Designing a minibinder against the toxin RelE

A single tryptophan, the only one in the sequence, sits on a helix at the binding site of RelE, a bacterial addiction module toxin. The site also takes in hydrophobic strands and a second helix bearing both greasy and charged side chains. The run began from a helical binder of 78 residues.

Target: MINRHCCITRNRRTRIFANRWFAKFAAKEKISDATLADAVHRAESGLIDADLGSGLIKQRLAREGGGKSGGYRTILIFRSGGRAIFVFAFAKSAKANLSAAELKVYRKAARIMLELGDGEIETEVEAGRLVEVKDDEQG

Starting binder: MTKEELEELKEKLIEAMFELINKMLAYYNFDGSMGEYKEAAEDFDENDEEVKEAKKEYEEDLEKFLKKMDEYEEALKQ

The predicted pose of the binder on its target:
Amino acid sequence: MINRHCCITRNRRTRIFANRWFAKFAAKEKISDATLADAVHRAESGLIDADLGSGLIKQRLAREGGGKSGGYRTILIFRSGGRAIFVFAFAKSAKANLSAAELKVYRKAARIMLELGDGEIETEVEAGRLVEVKDDEQG
Amino acid sequence: MTKEELEELKEKLIEAMFELINKMLAYYNFDGSMGEYKEAAEDFDENDEEVKEAKKEYEEDLEKFLKKMDEYEEALKQ
Repeated sequence: MINRHCCITRNRRTRIFANRWFAKFAAKEKISDATLADAVHRAESGLIDADLGSGLIKQRLAREGGGKSGGYRTILIFRSGGRAIFVFAFAKSAKANLSAAELKVYRKAARIMLELGDGEIETEVEAGRLVEVKDDEQG
Repeated sequence: MTKEELEELKEKLIEAMFELINKMLAYYNFDGSMGEYKEAAEDFDENDEEVKEAKKEYEEDLEKFLKKMDEYEEALKQ
């Protein structure tokens, strides 16, 4: 069987969200959806700045389009082919890491958020607690 | 625990998780680069007694929330 095979694959695009605070922060700092999507795409390629466990990862935001957004690190909840949820941003000089107590809590939160069904995610979007990040380029 | 009770506990945990994240962000005083805490960031002094107390209270609430999450996880095993 050679090449016909454009058969349907189980390829799922990772849907990308931000919590309400992160979305306001990104808008205020003029961090584009493309910049956020790039961080997720790097994670999908295996390029993760720090794996904090249970789907919680740390990623640097890349500079884009001459912007001066370098110097932020983000914490997001991530599963390739599932969803990514941006939770925090830290200035590079301000906070290096979550505490051990915080990590314990946010690892558990990550597991819950990654196990939610799509309907439950839509409920959080409708309530305004999550905002979907547009990802126009990848596939 | 019934299916309905478990689902309701899950919904409450999701809401409480977002509230905890908001409390964490409200108590953290980064150098103003975190947006809506600009005024607090300008006065931030981690040695200030009020800042120390707020952080202690936040950390205690973190532990309480963790216990509630552990209850949920235990209920899932049943």

Nothing here was measured: the structures were modelled, and each effect on binding was inferred from a computed assessment of the interface. Mutations always refer to the binder, and each candidate was made from, and compared with, the best design so far.

1. Met24→Trp was predicted to impair binding. In the binder's first helix, methionine had packed against target Phe88 and Tyr106, whereas the tryptophan variant could not be placed reliably. The rigid indole was probably too large for that space, and the mutation was dropped.

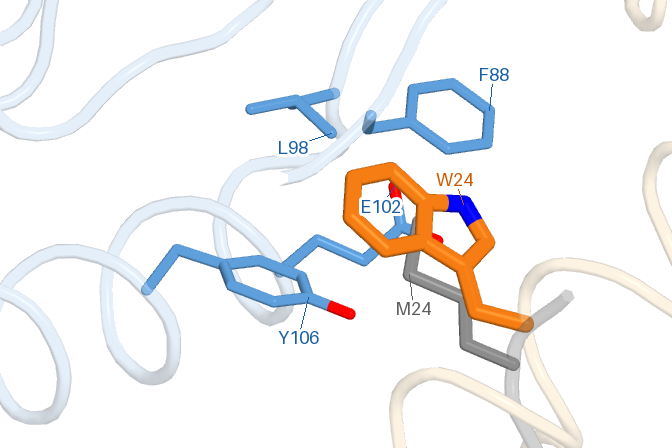
Met24→Trp near target Phe88 and Tyr106, with the old side chain gray, the new one orange and target residues blue. In every panel, a dashed line is a polar contact in that particular model; the description keeps to bonds found in a majority of the models.

2. With Ile14→Phe, predicted binding was much weaker. This first-helix isoleucine had rested on target Leu116 and Glu124. No convincing complex emerged with phenylalanine, which suggests that the spot had little room for a ring. Isoleucine stayed.

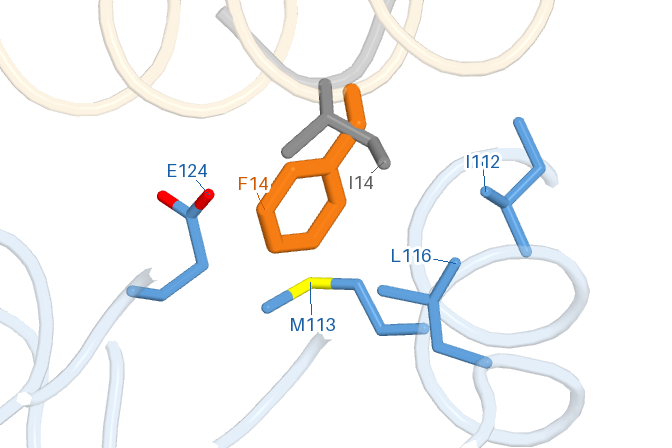
Ile14→Phe near target Ile112, Met113, Leu116 and Glu124.

3. Glu73→Trp weakened predicted binding. From the binder's third helix, the glutamate had formed salt bridges with target Lys108 and Arg111. Tryptophan removed the complementary charge and added bulk, either of which might explain why its binding mode was left uncertain. It was not kept.

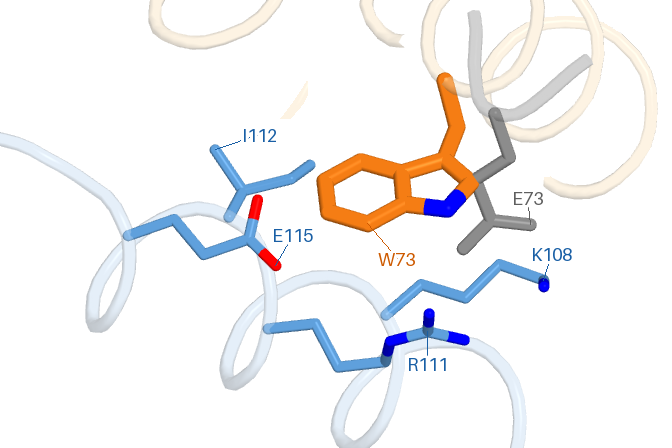
Glu73→Trp near target Lys108, Arg111, Ile112 and Glu115.

4. Glu7→Tyr left predicted binding about the same. The glutamate, early in the first helix, had been close to the like charge of target Glu120. Tyrosine removed that pairing but only grazed Glu120, while binder Leu66 lost target Lys104 and binder Glu73 lost its bridge to Arg111. The starting design remained the best so far.

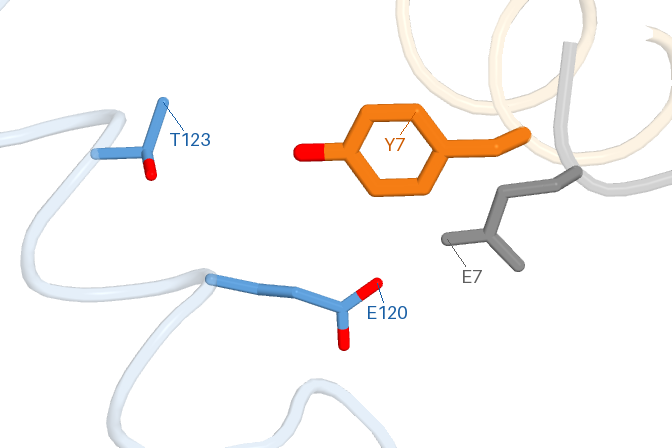
Glu7→Tyr near target Glu120 and Thr123.

5. Ser33→Pro/Tyr37→Phe made no appreciable difference to predicted binding. The loop serine had brushed target Phe25, Tyr72 and Ala91, and proline made no lasting contact. In the second helix, phenylalanine packed on target Phe25 and Lys28, where tyrosine had merely skimmed Trp21. However, the binder shifted, losing contacts from its Lys10 to target Leu116 and from its Glu73 to Arg111. Gains and losses may have cancelled, and neither mutation was kept.

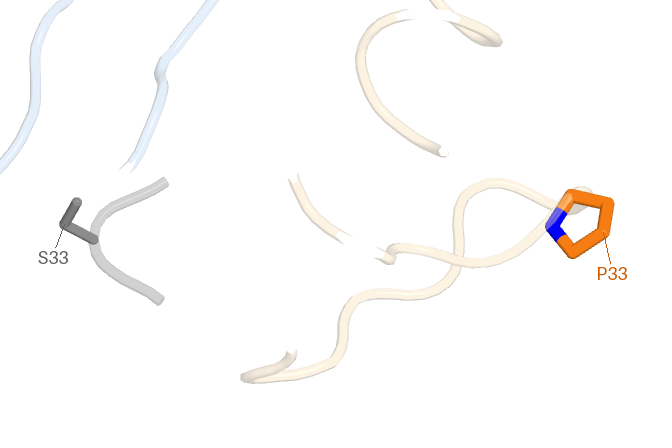
Ser33→Pro, with the old binder overlaid on the new pose and no target residue near enough to draw.

6. For Met24→Asn/Ser33→Tyr, predicted binding was weaker. The modelling settled on no dependable pose. A short, polar asparagine would be a poor substitute for methionine against target Phe88 and Tyr106, but tyrosine might also have crowded the loop. The two effects could not be separated, and both mutations were discarded.

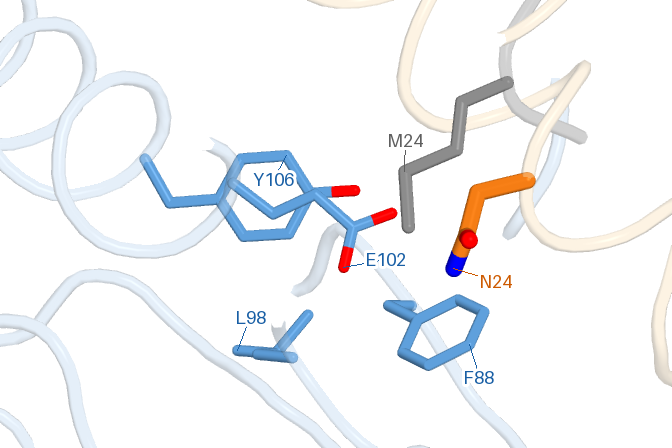
Met24→Asn near target Phe88, Leu98, Glu102 and Tyr106.

7. Glu7→Leu had essentially no effect on predicted binding and was set aside. Like tyrosine, leucine hardly reached target Glu120. Binder Lys10 gained packing on that residue, but the same contacts with target Lys104 and Arg111 disappeared. With two neutral replacements behaving alike, the repulsion at position 7 seemed to cost little.

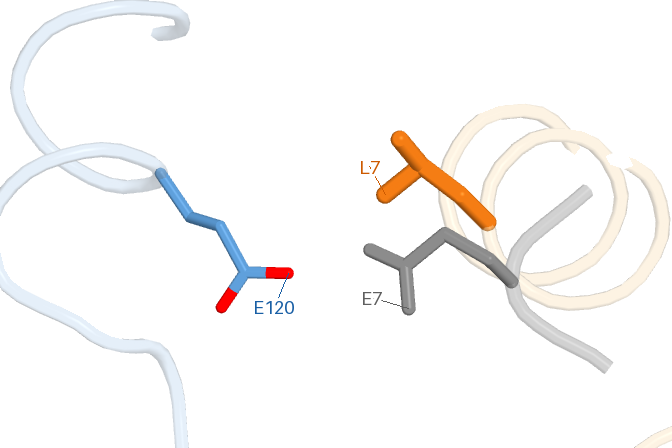
Glu7→Leu near target Glu120.

8. Asn22→Lys was predicted to improve binding. The first-helix asparagine had no consistent partner, whereas lysine reached target Trp21. Its long aliphatic stem suits an indole surface, and its charge can interact favorably with an aromatic ring. That plausibly outweighed the loss of binder Ile14's contact with target Glu124. This became the best design so far.

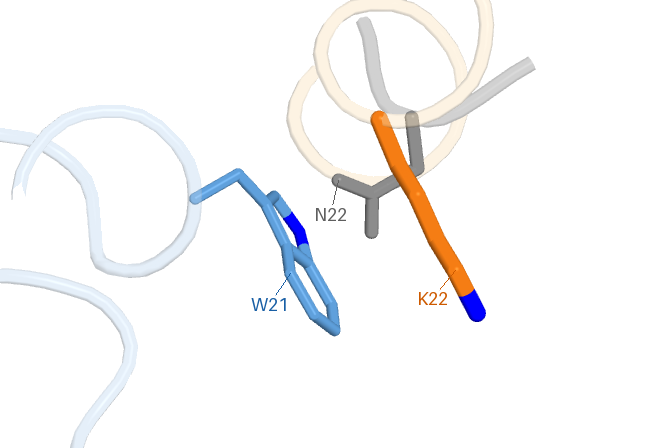
Asn22→Lys near target Trp21.

9. Predicted binding weakened with Tyr28→Ile. Near the end of the first helix, tyrosine had hydrogen-bonded to target Glu102. Isoleucine packed on target Phe90 instead, which apparently did not repay the lost bond, so tyrosine was retained.

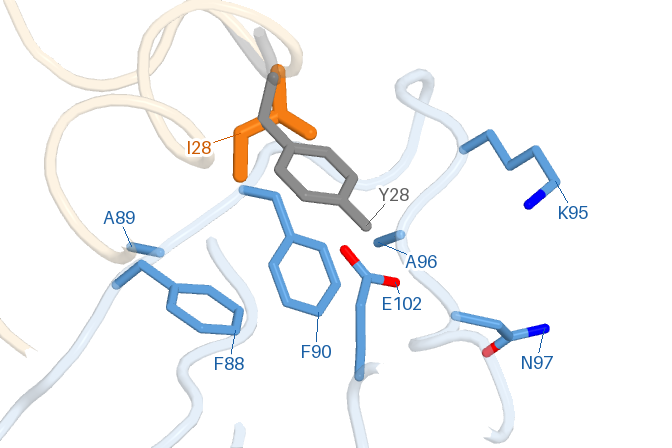
Tyr28→Ile near target Phe88, Phe90, Lys95 and Glu102.

10. Phe18→Met/Asp31→Ile was predicted to impair binding severely. Methionine kept the first-helix phenylalanine's contacts with target Arg129 and Leu130 but lost Asn19, while loop position 31 had no stable contact before or after. The pose moved: binder Tyr28 gained packing on target Glu102, but binder Met34 and Tyr72 left target Phe25 and Ile112, respectively. Either the missing ring or an altered loop could have been responsible, and the pair was rejected.

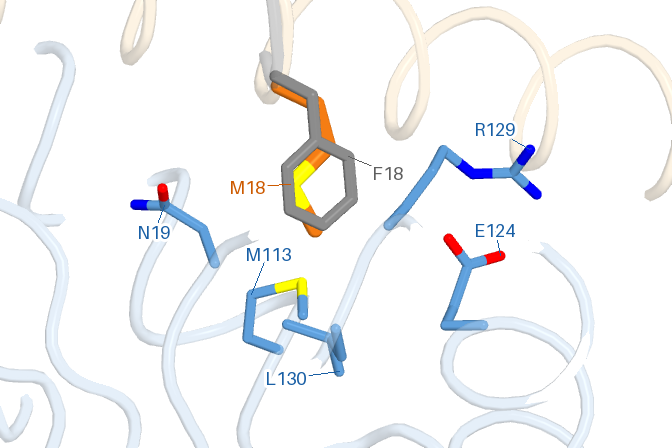
Phe18→Met near target Asn19, Met113, Glu124, Arg129 and Leu130.

11. Ile14→Leu left predicted binding effectively unchanged and was not adopted. Both isomers packed on target Leu116. Taken with the phenylalanine result, this suggested that size mattered more here than branching.

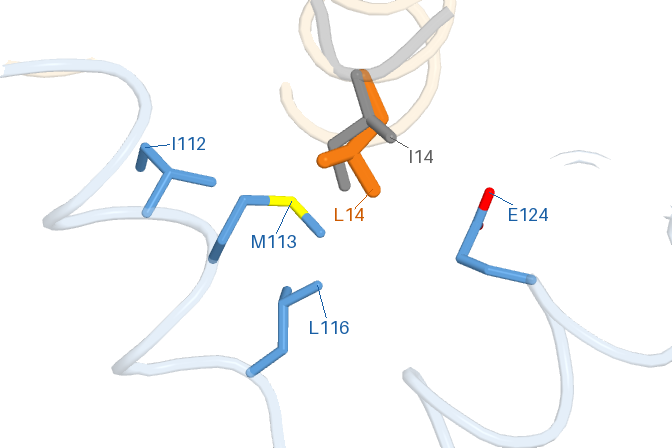
Ile14→Leu near target Ile112, Met113, Leu116 and Glu124.

12. Tyr37→Pro strengthened predicted binding and was carried forward. Neither residue held a persistent contact with the target in this comparison, so the contacts did not explain the gain. Proline often suits the beginning of a helix and may have steadied the binder's second one, though that is conjecture.

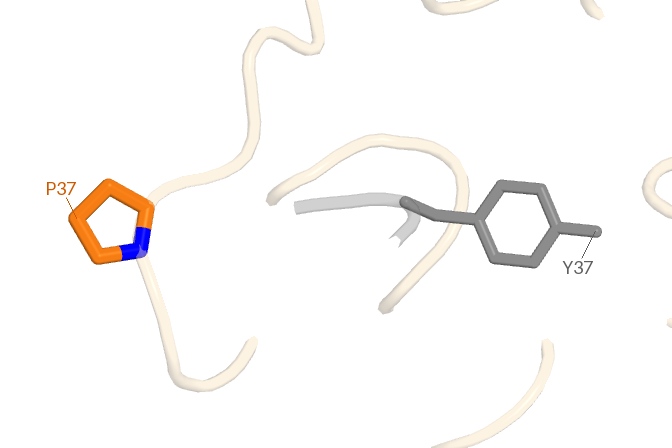
Tyr37→Pro, with the old binder overlaid on the new pose and no target residue within drawing range.

13. With Leu20→Met/Leu25→Tyr, predicted binding was stronger. Both positions lay in the first helix. Methionine kept leucine's contact with target Tyr106 and added Val105. Tyrosine preserved the packing on target Trp21 and Phe88, added Phe22, and hydrogen-bonded to the backbone of Phe22 and Val87. Its ring and hydroxyl suited an aromatic patch with accessible backbone groups, although neither mutation was tested alone. In the third helix, binder Phe65 gained target Lys108, while Leu62 and Leu66 lost target Glu102 and Lys104, respectively. Both mutations joined the best design so far.

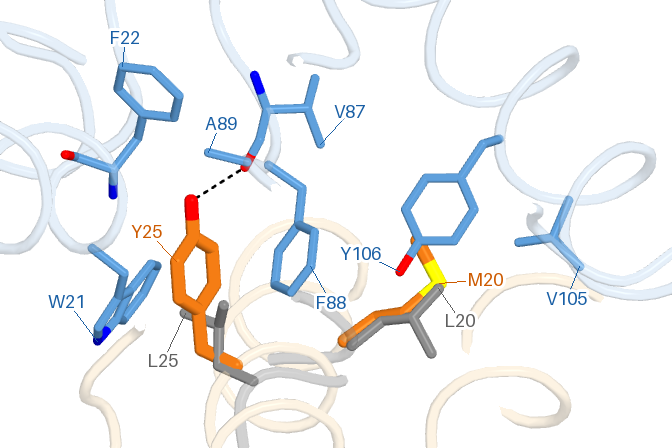
Leu20→Met/Leu25→Tyr near target Trp21, Phe22, Val87, Phe88, Val105 and Tyr106.

14. Met69→Trp produced no clear change in predicted binding. This third-helix position kept target Lys108 and Ile112 and added Arg111. Binder Tyr28 gained packing and a hydrogen bond with target Lys95, and binder Phe65 reached Ile112. Against that, binder Tyr72 lost Ile112 and binder Glu73 lost its salt bridge to Lys108. The larger ring seemed only to redistribute contacts, and methionine stayed.

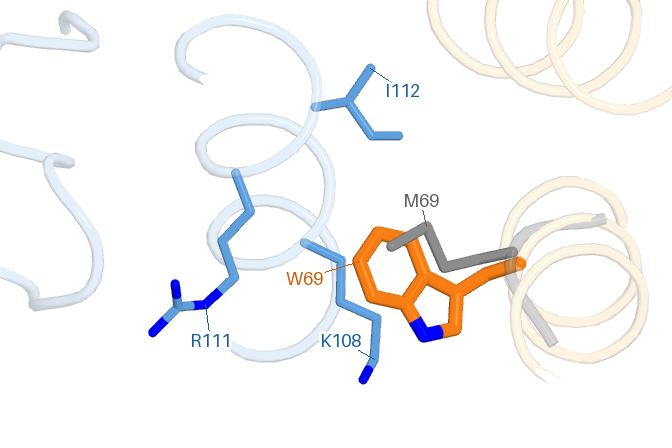
Met69→Trp near target Lys108, Arg111 and Ile112.

15. Asn29→Gln/Leu66→Ile was predicted to be neutral for binding. At the end of the first helix, glutamine gave up a marginal contact with target Phe88. In the third, isoleucine met target Val105 and Lys108 just as leucine had. These conservative swaps were not kept.

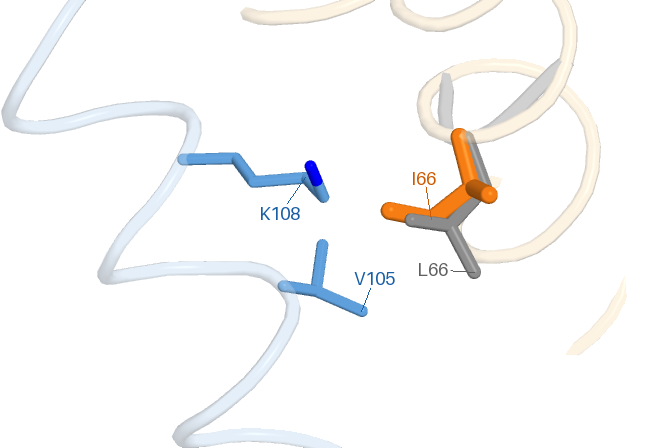
Leu66→Ile near target Val105 and Lys108.

16. Predicted binding held level with Phe18→Trp. Phenylalanine by then packed on target Trp21, Glu124, Arg129 and Leu130. Tryptophan added Asn19 and Met113 and exchanged the Glu124 packing for a hydrogen bond. The site accepted a larger ring, but perhaps phenylalanine already supplied the useful burial, and it remained.

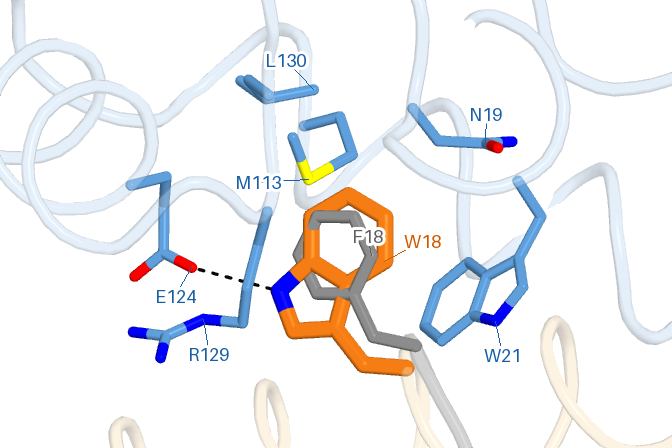
Phe18→Trp near target Asn19, Trp21, Met113, Glu124, Arg129 and Leu130.

17. Met24→Phe neither improved nor impaired predicted binding appreciably. The ring kept target Phe88 and traded Tyr106 for Phe90, while binder Ile21 gained Phe88 and binder Leu62 picked up Tyr106. The position thus appeared to tolerate a ring smaller than tryptophan's, without benefit, and methionine was retained.

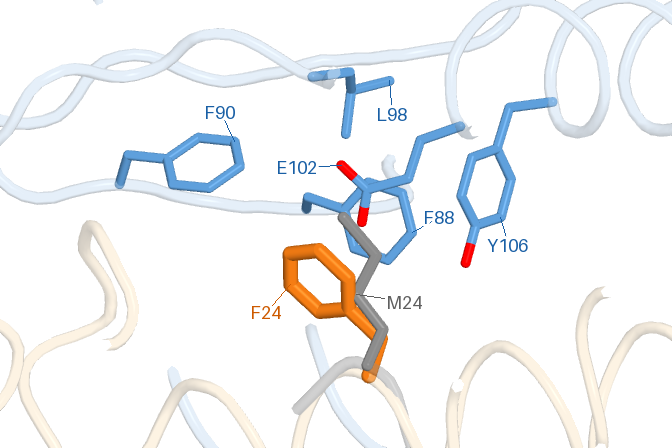
Met24→Phe near target Phe88, Phe90, Glu102 and Tyr106.

The best design overall was candidate 13, carrying Leu20→Met/Asn22→Lys/Leu25→Tyr/Tyr37→Pro. Its interface was modelled with confidence, and its predicted binding was much stronger than that of the starting design.

Final binder: MTKEELEELKEKLIEAMFEMIKKMYAYYNFDGSMGEPKEAAEDFDENDEEVKEAKKEYEEDLEKFLKKMDEYEEALKQ

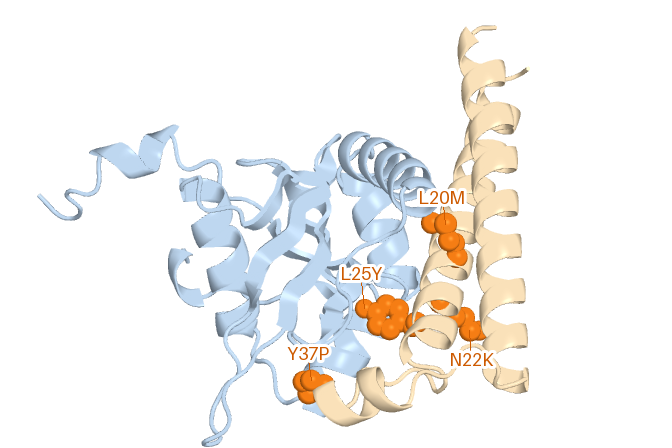
The final complex, with the target pale blue, the binder pale orange and the side chains that differ from the start as orange spheres.

The predictions favored a binder whose first helix covered the target's hydrophobic surface with well-sized side chains. Around target Trp21, they favored lysine at binder position 22, an aromatic at 18, and a backbone-bonding tyrosine at 25, introduced together with methionine at 20. Position 14 suited isoleucine or leucine against target Leu116, and position 24 suited methionine or phenylalanine against target Phe88. Proline was preferred at 37, for uncertain reasons, although it did pack on target Ala91 in the final model.

Along the target helix from Glu102 to Ile112, the favored design supplied hydrogen bonds from binder Tyr28 and Tyr58 to Glu102, hydrophobic packing from positions 62, 65, 66 and 69, and a salt bridge from binder Glu73 to Lys108. The predictions argued against phenylalanine at 14, tryptophan at 24, and trading the polar interactions at 28 or 73 for hydrophobic side chains. Larger rings at 18 or 69, or removal of the charge at 7, brought no predicted advantage.